Shaping a Nanobody Interface Against an ABM Domain Protein

The target was an ABM domain-containing protein from Gammaproteobacteria, and the chain used may represent just one of its domains.

Target sequence: MSFQLLVQFPVKPDQVDGFLQLLQGAKSRIAAAEGCEGVEVLHSTENPGKVVLSEIWQSKELHDAYAEKMRASGSMNAMAEFLAGAPESEFFEIS

The site combined helices, including target residues Asp64, Arg71 and Met76, with strands bearing Val7, Leu53, Glu55 and Glu88 to Phe91, and a loop from Gly85 to Pro87. The binder was a nanobody of 113 residues.

Starting sequence: DVQLVESGGGLVQPGGSLRLSCAASESIFSLIEAAWYRQGPGEQRELVAVIASYGPDWYADSVKGRFTISRDNAKNMVYLLMSNLRPEDTAVYYCNRNRGSPWGQGTQVTVSS

Predicted starting complex, target first:
Amino acid sequence: MSFQLLVQFPVKPDQVDGFLQLLQGAKSRIAAAEGCEGVEVLHSTENPGKVVLSEIWQSKELHDAYAEKMRASGSMNAMAEFLAGAPESEFFEIS
Amino acid sequence: DVQLVESGGGLVQPGGSLRLSCAASESIFSLIEAAWYRQGPGEQRELVAVIASYGPDWYADSVKGRFTISRDNAKNMVYLLMSNLRPEDTAVYYCNRNRGSPWGQGTQVTVSS
């Protein structure tokens, strides 16, 4: 059973273009990870600072292994300068 | 539902350190986010720190550089390491999911000389 992960980023309005560029690089890396079945970057048409990263994973465990690796390497720290607040994440079952 | 139980509070002098613990009743992998909140006397509950599976750790400006959130997935634990504590950090501290599980009893931190 595949799971959809949505990660909502509150991005500083003047940093959105840079953040989107950062996520295009991350998209390729995530798409290549074991267990990832798809990745999309979404930018809200109504809220310029709202960016969503949409990922599909074979299992939560495979996602968690990738995320632990990225946290341990410090790879996620580059995002901090772009954000206006805490990201919000949720897994969904695909019905 | 995941049940979250806070502990580790106490009385500490200004400049001191304290580590709060949050025990989850089931695997914290199903909680891709966890957060610490606090509520001071006569104040509304405020978000202090967030740890997520993807994205940087986040801290309120009032605690940035002094507090560190972390987790131990093997133990189903979330921690808040508080250092260089100030009287204004006095509050009941709550651990919760970012989307709002029921609140626990919290753990009291009192910073007083």

Residues are numbered sequentially along each chain, not by an antibody scheme. Every structure and every verdict on binding here came from computation, and none from experiment. Each variant edited the baseline, meaning the best design so far, and was compared with it. At the outset, the nanobody could not be placed reliably on the target.

1. The CDR2 edits I51D, A52W and Y54F underperformed in silico. They introduced a charge, added a large ring and removed a hydroxyl, but neither the variant nor the baseline had a trustworthy pose, so contacts could not explain the result.

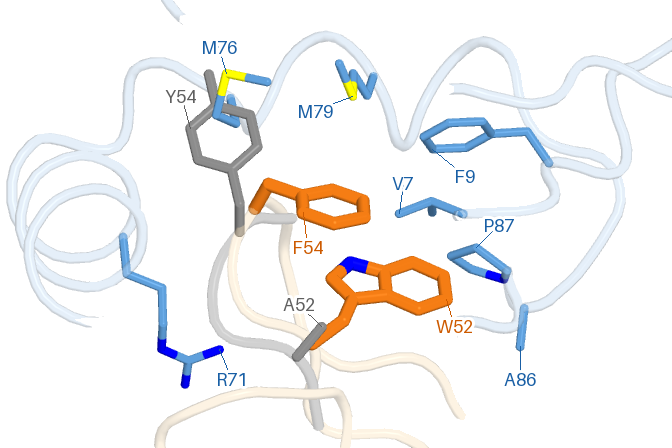
Y54F and A52W near target Val7, Phe9, Met79 and Pro87, with the old binder laid onto the new pose, old side chains in gray, new ones in orange and target residues in blue. Dashes in these pictures mark polar contacts in a single prediction; the text counts only contacts that most of the models share.

2. P56T, also in CDR2, underperformed in silico. Threonine allows a backbone more freedom than proline does, but with the pose still uncertain, any effect on the interface remained unknown.

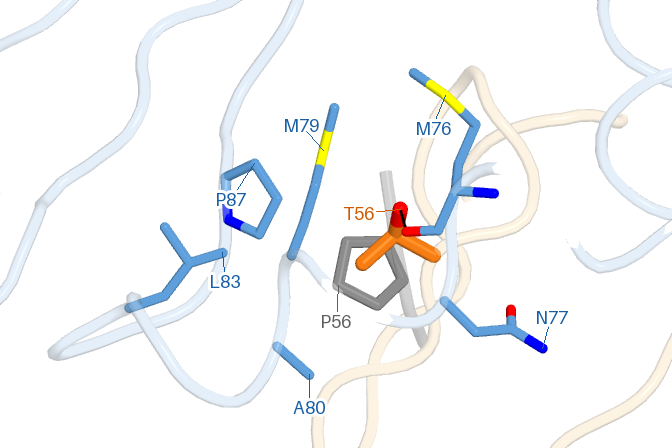
P56T with target Met76, Asn77, Met79 and Ala80.

3. Combining G55L and P56Y in CDR2 with N98K in CDR3 gave a variant that underperformed in silico. The added bulk and positive charge produced no dependable pose, and no single edit could be blamed. The starting design remained the baseline.

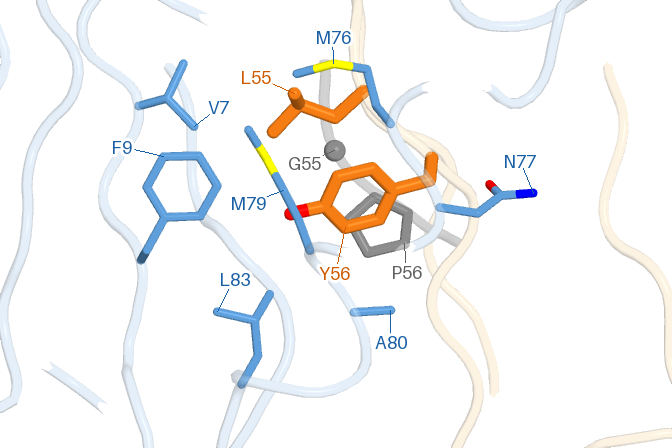
P56Y and G55L with target Val7, Phe9, Met76 and Met79.

4. N98R in CDR3 outperformed the baseline in silico by a wide margin and was carried forward. A credible pose emerged, in which binder Arg98 packed against target Glu88, formed a salt bridge with it and hydrogen-bonded to the backbone of target Pro87. Arginine's long reach and multiple donors probably suited this acidic strand edge. Lysine had given no such pose in variant 3, although other edits accompanied it there.

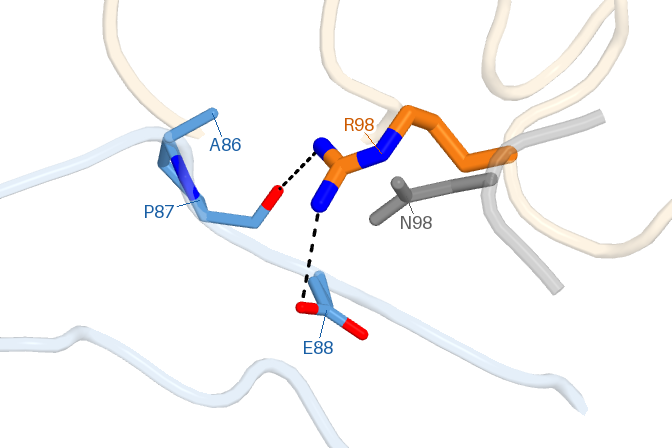
N98R with target Ala86, Pro87 and Glu88.

5. The CDR1 edit E33Q underperformed in silico. Binder Glu33 had rested against target Glu88 and hydrogen-bonded to the backbone of target Ser89; glutamine kept the packing but bonded to the Pro87 backbone instead. Binder Ala52 also left target Pro87, and the binder's framework Arg71 lost its salt bridge to target Glu68. These losses may have outweighed any benefit of removing a negative charge beside Glu88.

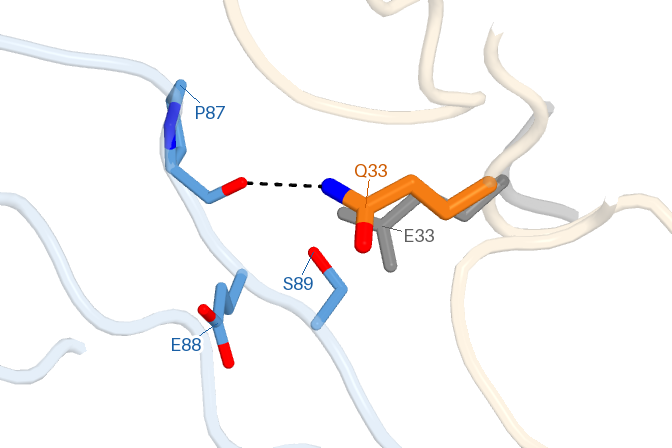
E33Q with target Pro87, Glu88 and Ser89.

6. With I51V, Y54S and D57S in CDR2, the design underperformed badly in silico, and its pose became unreliable again. In the baseline, binder Ile51 had packed on target Arg71, binder Asp57 had formed a salt bridge with that arginine, and binder Tyr54 had nestled among target Ile30, Leu53, Tyr66, Met76 and Met79. Losing a ring and a charge pair together plausibly explained the drop, but their shares could not be separated.

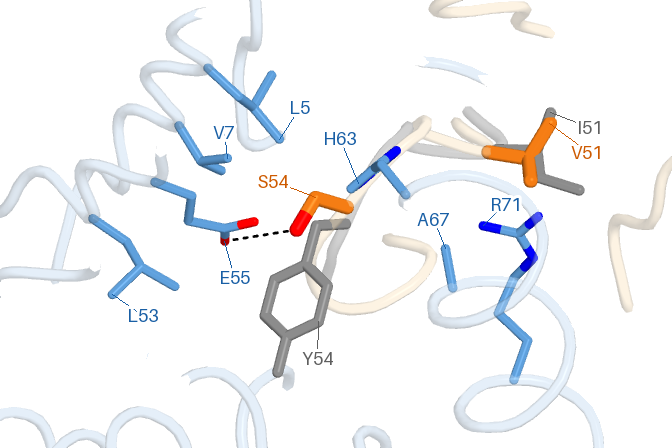
Y54S and I51V with target Val7, Leu53, Ala67 and Arg71.

7. S53G in CDR2 outperformed the baseline in silico and replaced it. Binder Ser53 had hydrogen-bonded to target Ser89, whereas glycine only grazed target His63, Ala67 and Ser89. Its neighbor Tyr54, however, gained packing on target Val7. In this setting, giving up a hydrogen bond may have let the loop settle more favorably.

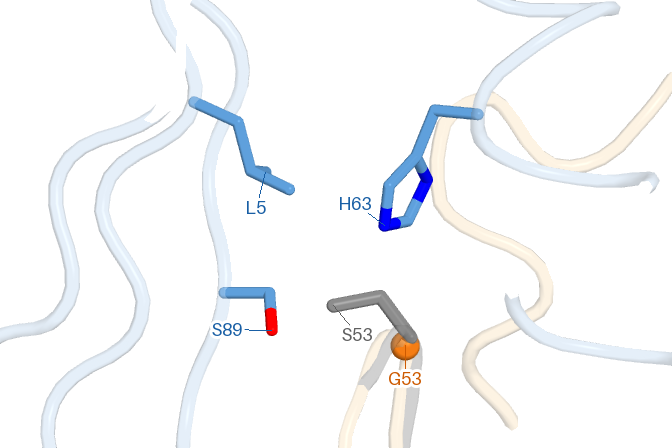
S53G with target Leu5, His63 and Ser89.

8. The pair E33Q and A52Y underperformed in silico. Both positions kept their partners: binder Gln33 bonded to the target Ser89 backbone, and binder Tyr52 lay on target Pro87. Binder Tyr54 traded target Val7 and Leu53 for packing on Ala67 and Met70 and a hydrogen bond to Glu55, while binder Val50 lost target Ala86. This mix of gains and losses offered no clear cause.

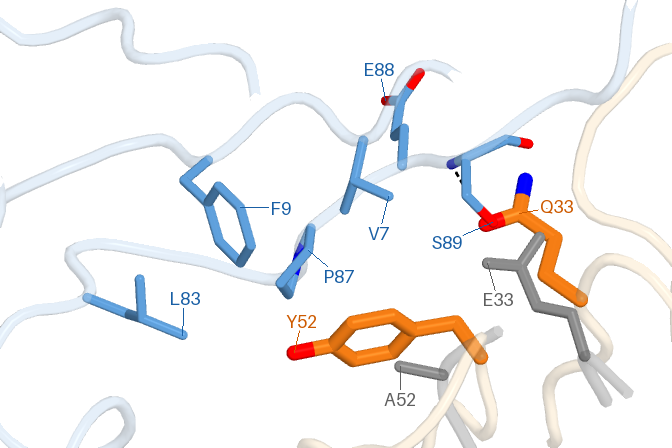
A52Y and E33Q with target Val7, Pro87, Glu88 and Ser89.

9. V50I in CDR2 underperformed in silico. Valine had packed on target Ala86, yet the larger isoleucine hardly reached it, and binder Ala52 lost contact with target Pro87. The extra carbon may have nudged the binder away from this target loop.

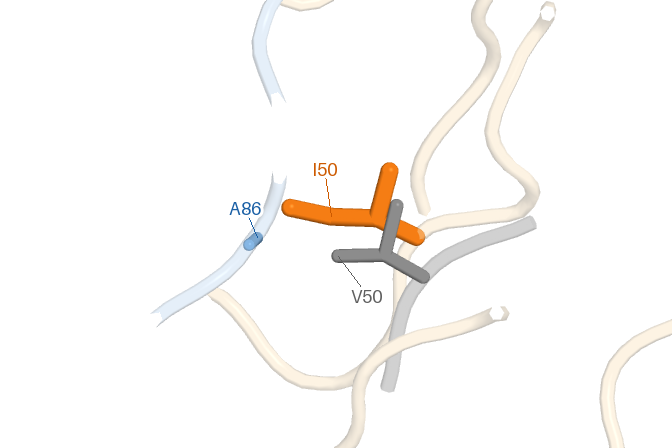
V50I with target Ala86.

10. Together, I32A, E33Q and A52Y outperformed the baseline in silico, and all three were kept. Binder Ile32 in CDR1 had leaned on helical target Asp64; alanine instead lay along the target strand at Ser89, Glu90 and Phe91. Binder Gln33 retained the Ser89 backbone bond and packed on target Glu88 and Ser89. Binder Tyr52 covered target Val7 and Pro87, with a backbone hydrogen bond to target Arg71, and binder Tyr54 again exchanged target Val7 and Leu53 for contacts including a bond to Glu55. Only I32A distinguished this variant from variant 8, so it made the difference in this combination, probably by letting CDR1 approach the strand.

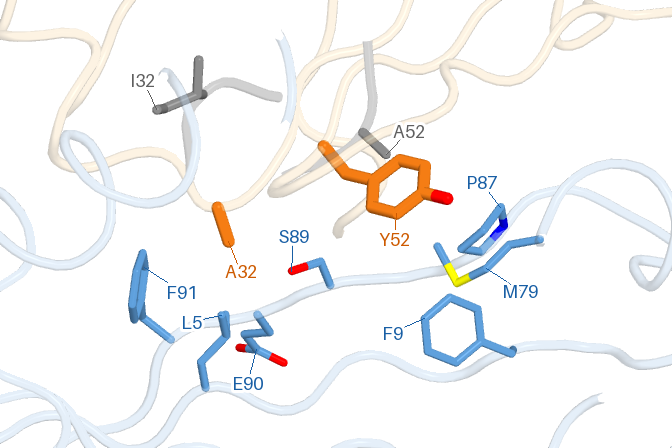
A52Y and I32A with target Pro87, Ser89, Glu90 and Phe91.

11. G55F in CDR2 and G100D in CDR3 jointly outperformed the baseline in silico and were carried forward. Binder Gly55 had merely skimmed the target, whereas phenylalanine packed among target Val7, Phe9, Leu53, Met76 and Met79. Binder Ala32 gained a backbone hydrogen bond to target Ser89, binder Tyr52 bonded to the target Pro87 backbone while leaving Val7, and binder Arg98 packed on target Glu90. Position 100 made no lasting contact before or after. Filling the hydrophobic pocket was thus the likelier cause, although G55F was never tried alone.

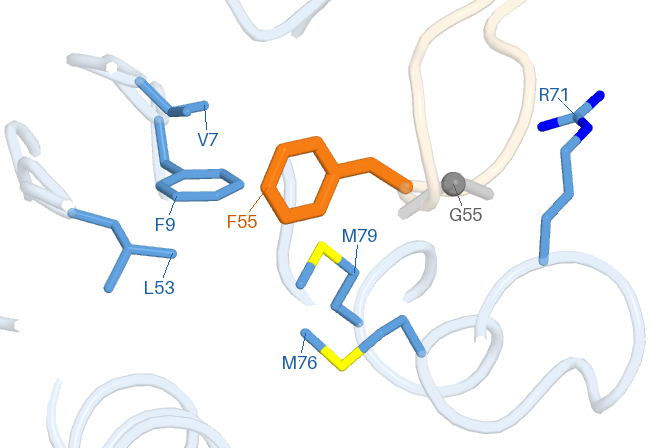
G55F with target Val7, Phe9, Leu53, Met76 and Met79.

12. The reversal G53S roughly matched the baseline in silico and was not adopted. Like glycine, serine only brushed target Ala67 and Arg71, along with His63, and its earlier bond to target Ser89 did not return. Glycine's advantage in variant 7 apparently depended on the surrounding residues.

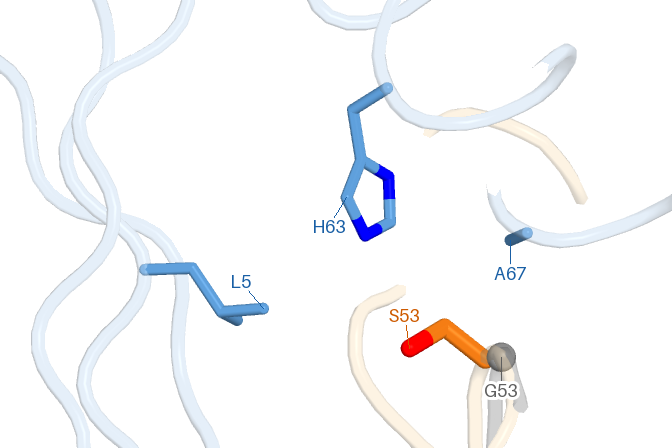
G53S with target Leu5, His63 and Ala67.

13. A variant carrying F29S and S30G in CDR1 and D57G in CDR2 underperformed severely in silico. Binder Phe29 had covered target Asp64, Ala67 and Glu68, while serine scarcely met Asp64. The hydrogen bond from binder Ser30 to target Asp64 disappeared, as did the salt bridge from binder Asp57 to target Arg71. Binder Tyr52 and Pro56 also lost their Pro87 bond and Ala80 contact, respectively, and new contacts elsewhere in CDR2 evidently did not compensate.

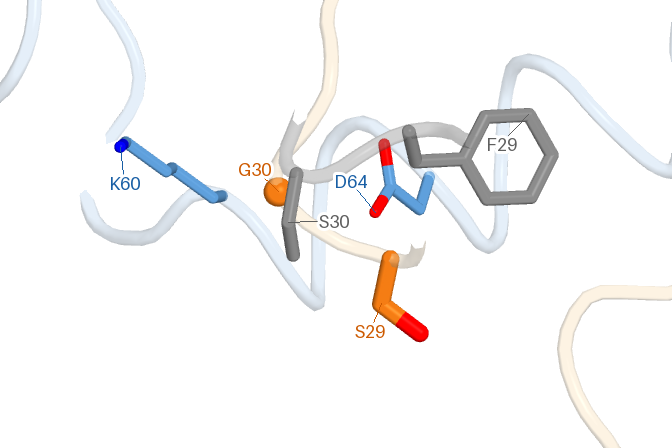
F29S and S30G near target Lys60 and Asp64, with the old binder laid onto the new pose.

14. F29S alone performed about level with the baseline in silico, so phenylalanine stayed. Serine still packed on target Asp64 but gave up Ala67 and Glu68. The ring therefore seemed dispensable on this largely polar surface, which pointed to S30G, D57G or the combination as the cause of the drop in variant 13.

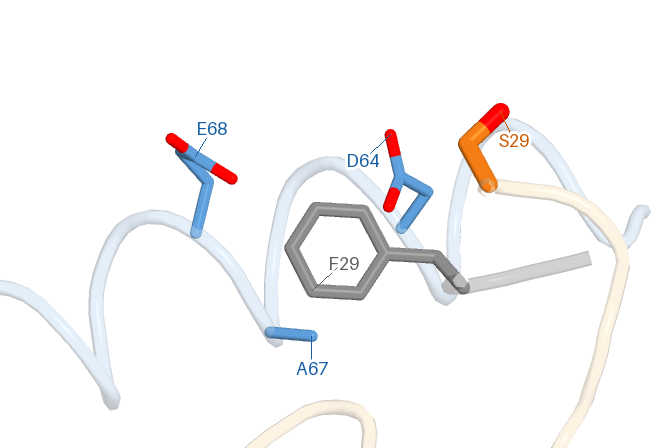
F29S with target Asp64, Ala67 and Glu68.

15. G53F with Y54H underperformed in silico by a large margin. Phenylalanine pressed on target Asp64, where glycine had made no contact. Binder Tyr54 had bonded to target Glu55 and packed on Tyr66, Ala67, Met70 and Met76; histidine sat on target Leu5 and Val7 instead. Binder Phe55 lost target Leu53, and binder Pro56 lost target Met79 and Ala80. Either edit, or both, could have unseated CDR2.

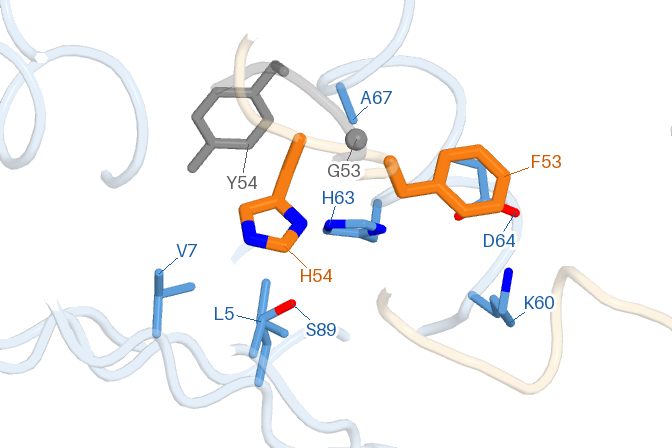
Y54H and G53F with target Leu5, Val7, His63 and Asp64.

16. The edits S30G, A34M and Y54G underperformed in silico. Glycine at binder position 54 forfeited the bond to target Glu55 and most of the ring's packing, and glycine at 30 lost the bond to target Asp64. Position 34 in CDR1 had no consistent target contact with either side chain. Binder Ala32 also lost its bond to target Ser89, and binder Pro56 slipped off target Met79 and Ala80. The two glycines were the likelier causes, though neither was isolated.

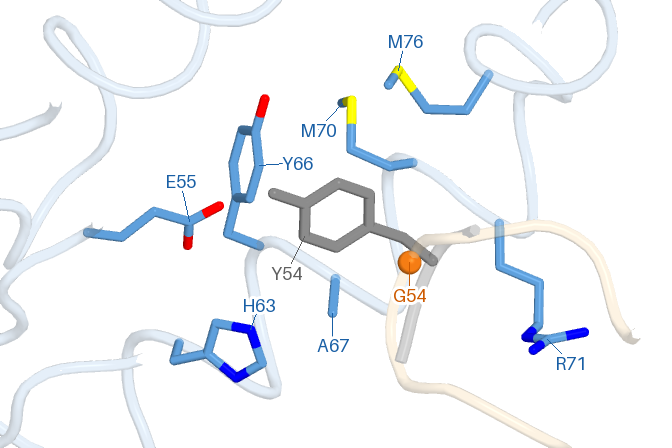
Y54G with target Glu55, Tyr66, Ala67, Met70 and Met76.

17. P56V underperformed in silico. Binder Pro56 had lain against target Met76, Asn77, Met79 and Ala80, while valine retained only Ala80. Proline's compact, rigid ring probably fitted this helical surface and steadied CDR2, an inference consistent with the threonine result in variant 2.

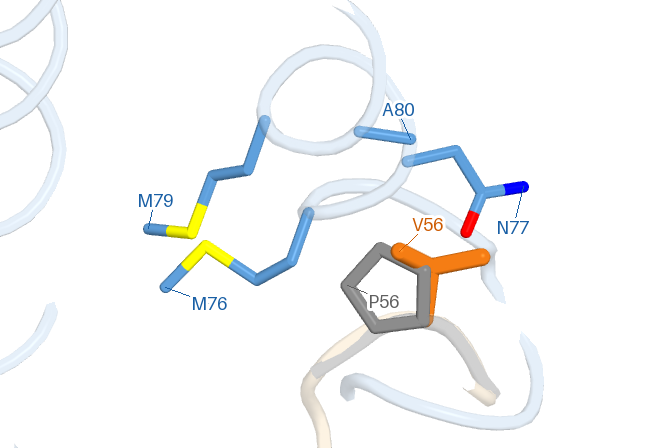
P56V with target Met76, Asn77, Met79 and Ala80.

The best design overall was variant 11, which carried I32A, E33Q, A52Y, S53G, G55F, N98R and G100D. It far outperformed the start in silico and had a confidently predicted interface.

Final sequence: DVQLVESGGGLVQPGGSLRLSCAASESIFSLAQAAWYRQGPGEQRELVAVIYGYFPDWYADSVKGRFTISRDNAKNMVYLLMSNLRPEDTAVYYCNRRRDSPWGQGTQVTVSS

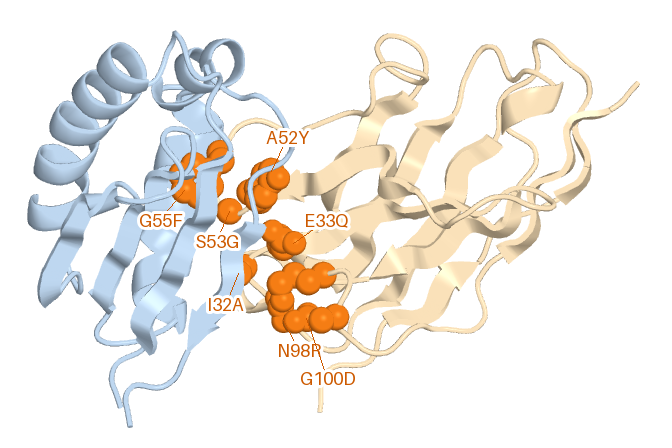
The whole final complex, with the target in pale blue, the binder in pale orange and side chains that differ from the start as orange spheres.

For this target, the predictions favored a CDR2 that supplied a hydrophobic core. Binder Phe55 filled the pocket around target Val7, Phe9, Leu53, Met76 and Met79, and Pro56 fitted the adjoining helix. Binder Tyr54 offered both a ring for packing and a hydroxyl for target Glu55, while Ile51 and Trp58 packed on target Arg71 and the Gly85 to Ala86 loop, respectively.

Around that core, they favored complementary polar groups: arginine at binder position 98 for the acidic strand, where it finally paired with target Glu90, aspartate at 57 for target Arg71, and serine at 30 for target Asp64. A small residue at 32 suited the strand at target Ser89. Binder Gln33 and Tyr52 bonded to the target backbone there, but were favored only alongside Ala32.

The computed comparisons discouraged enlarging binder Val50, replacing Pro56, and combinations that removed Tyr54 or Asp57 or put a bulky ring at 53. Position 53 accepted glycine or serine in the final setting, position 29 tolerated serine, and no separate benefit was established for Asp100.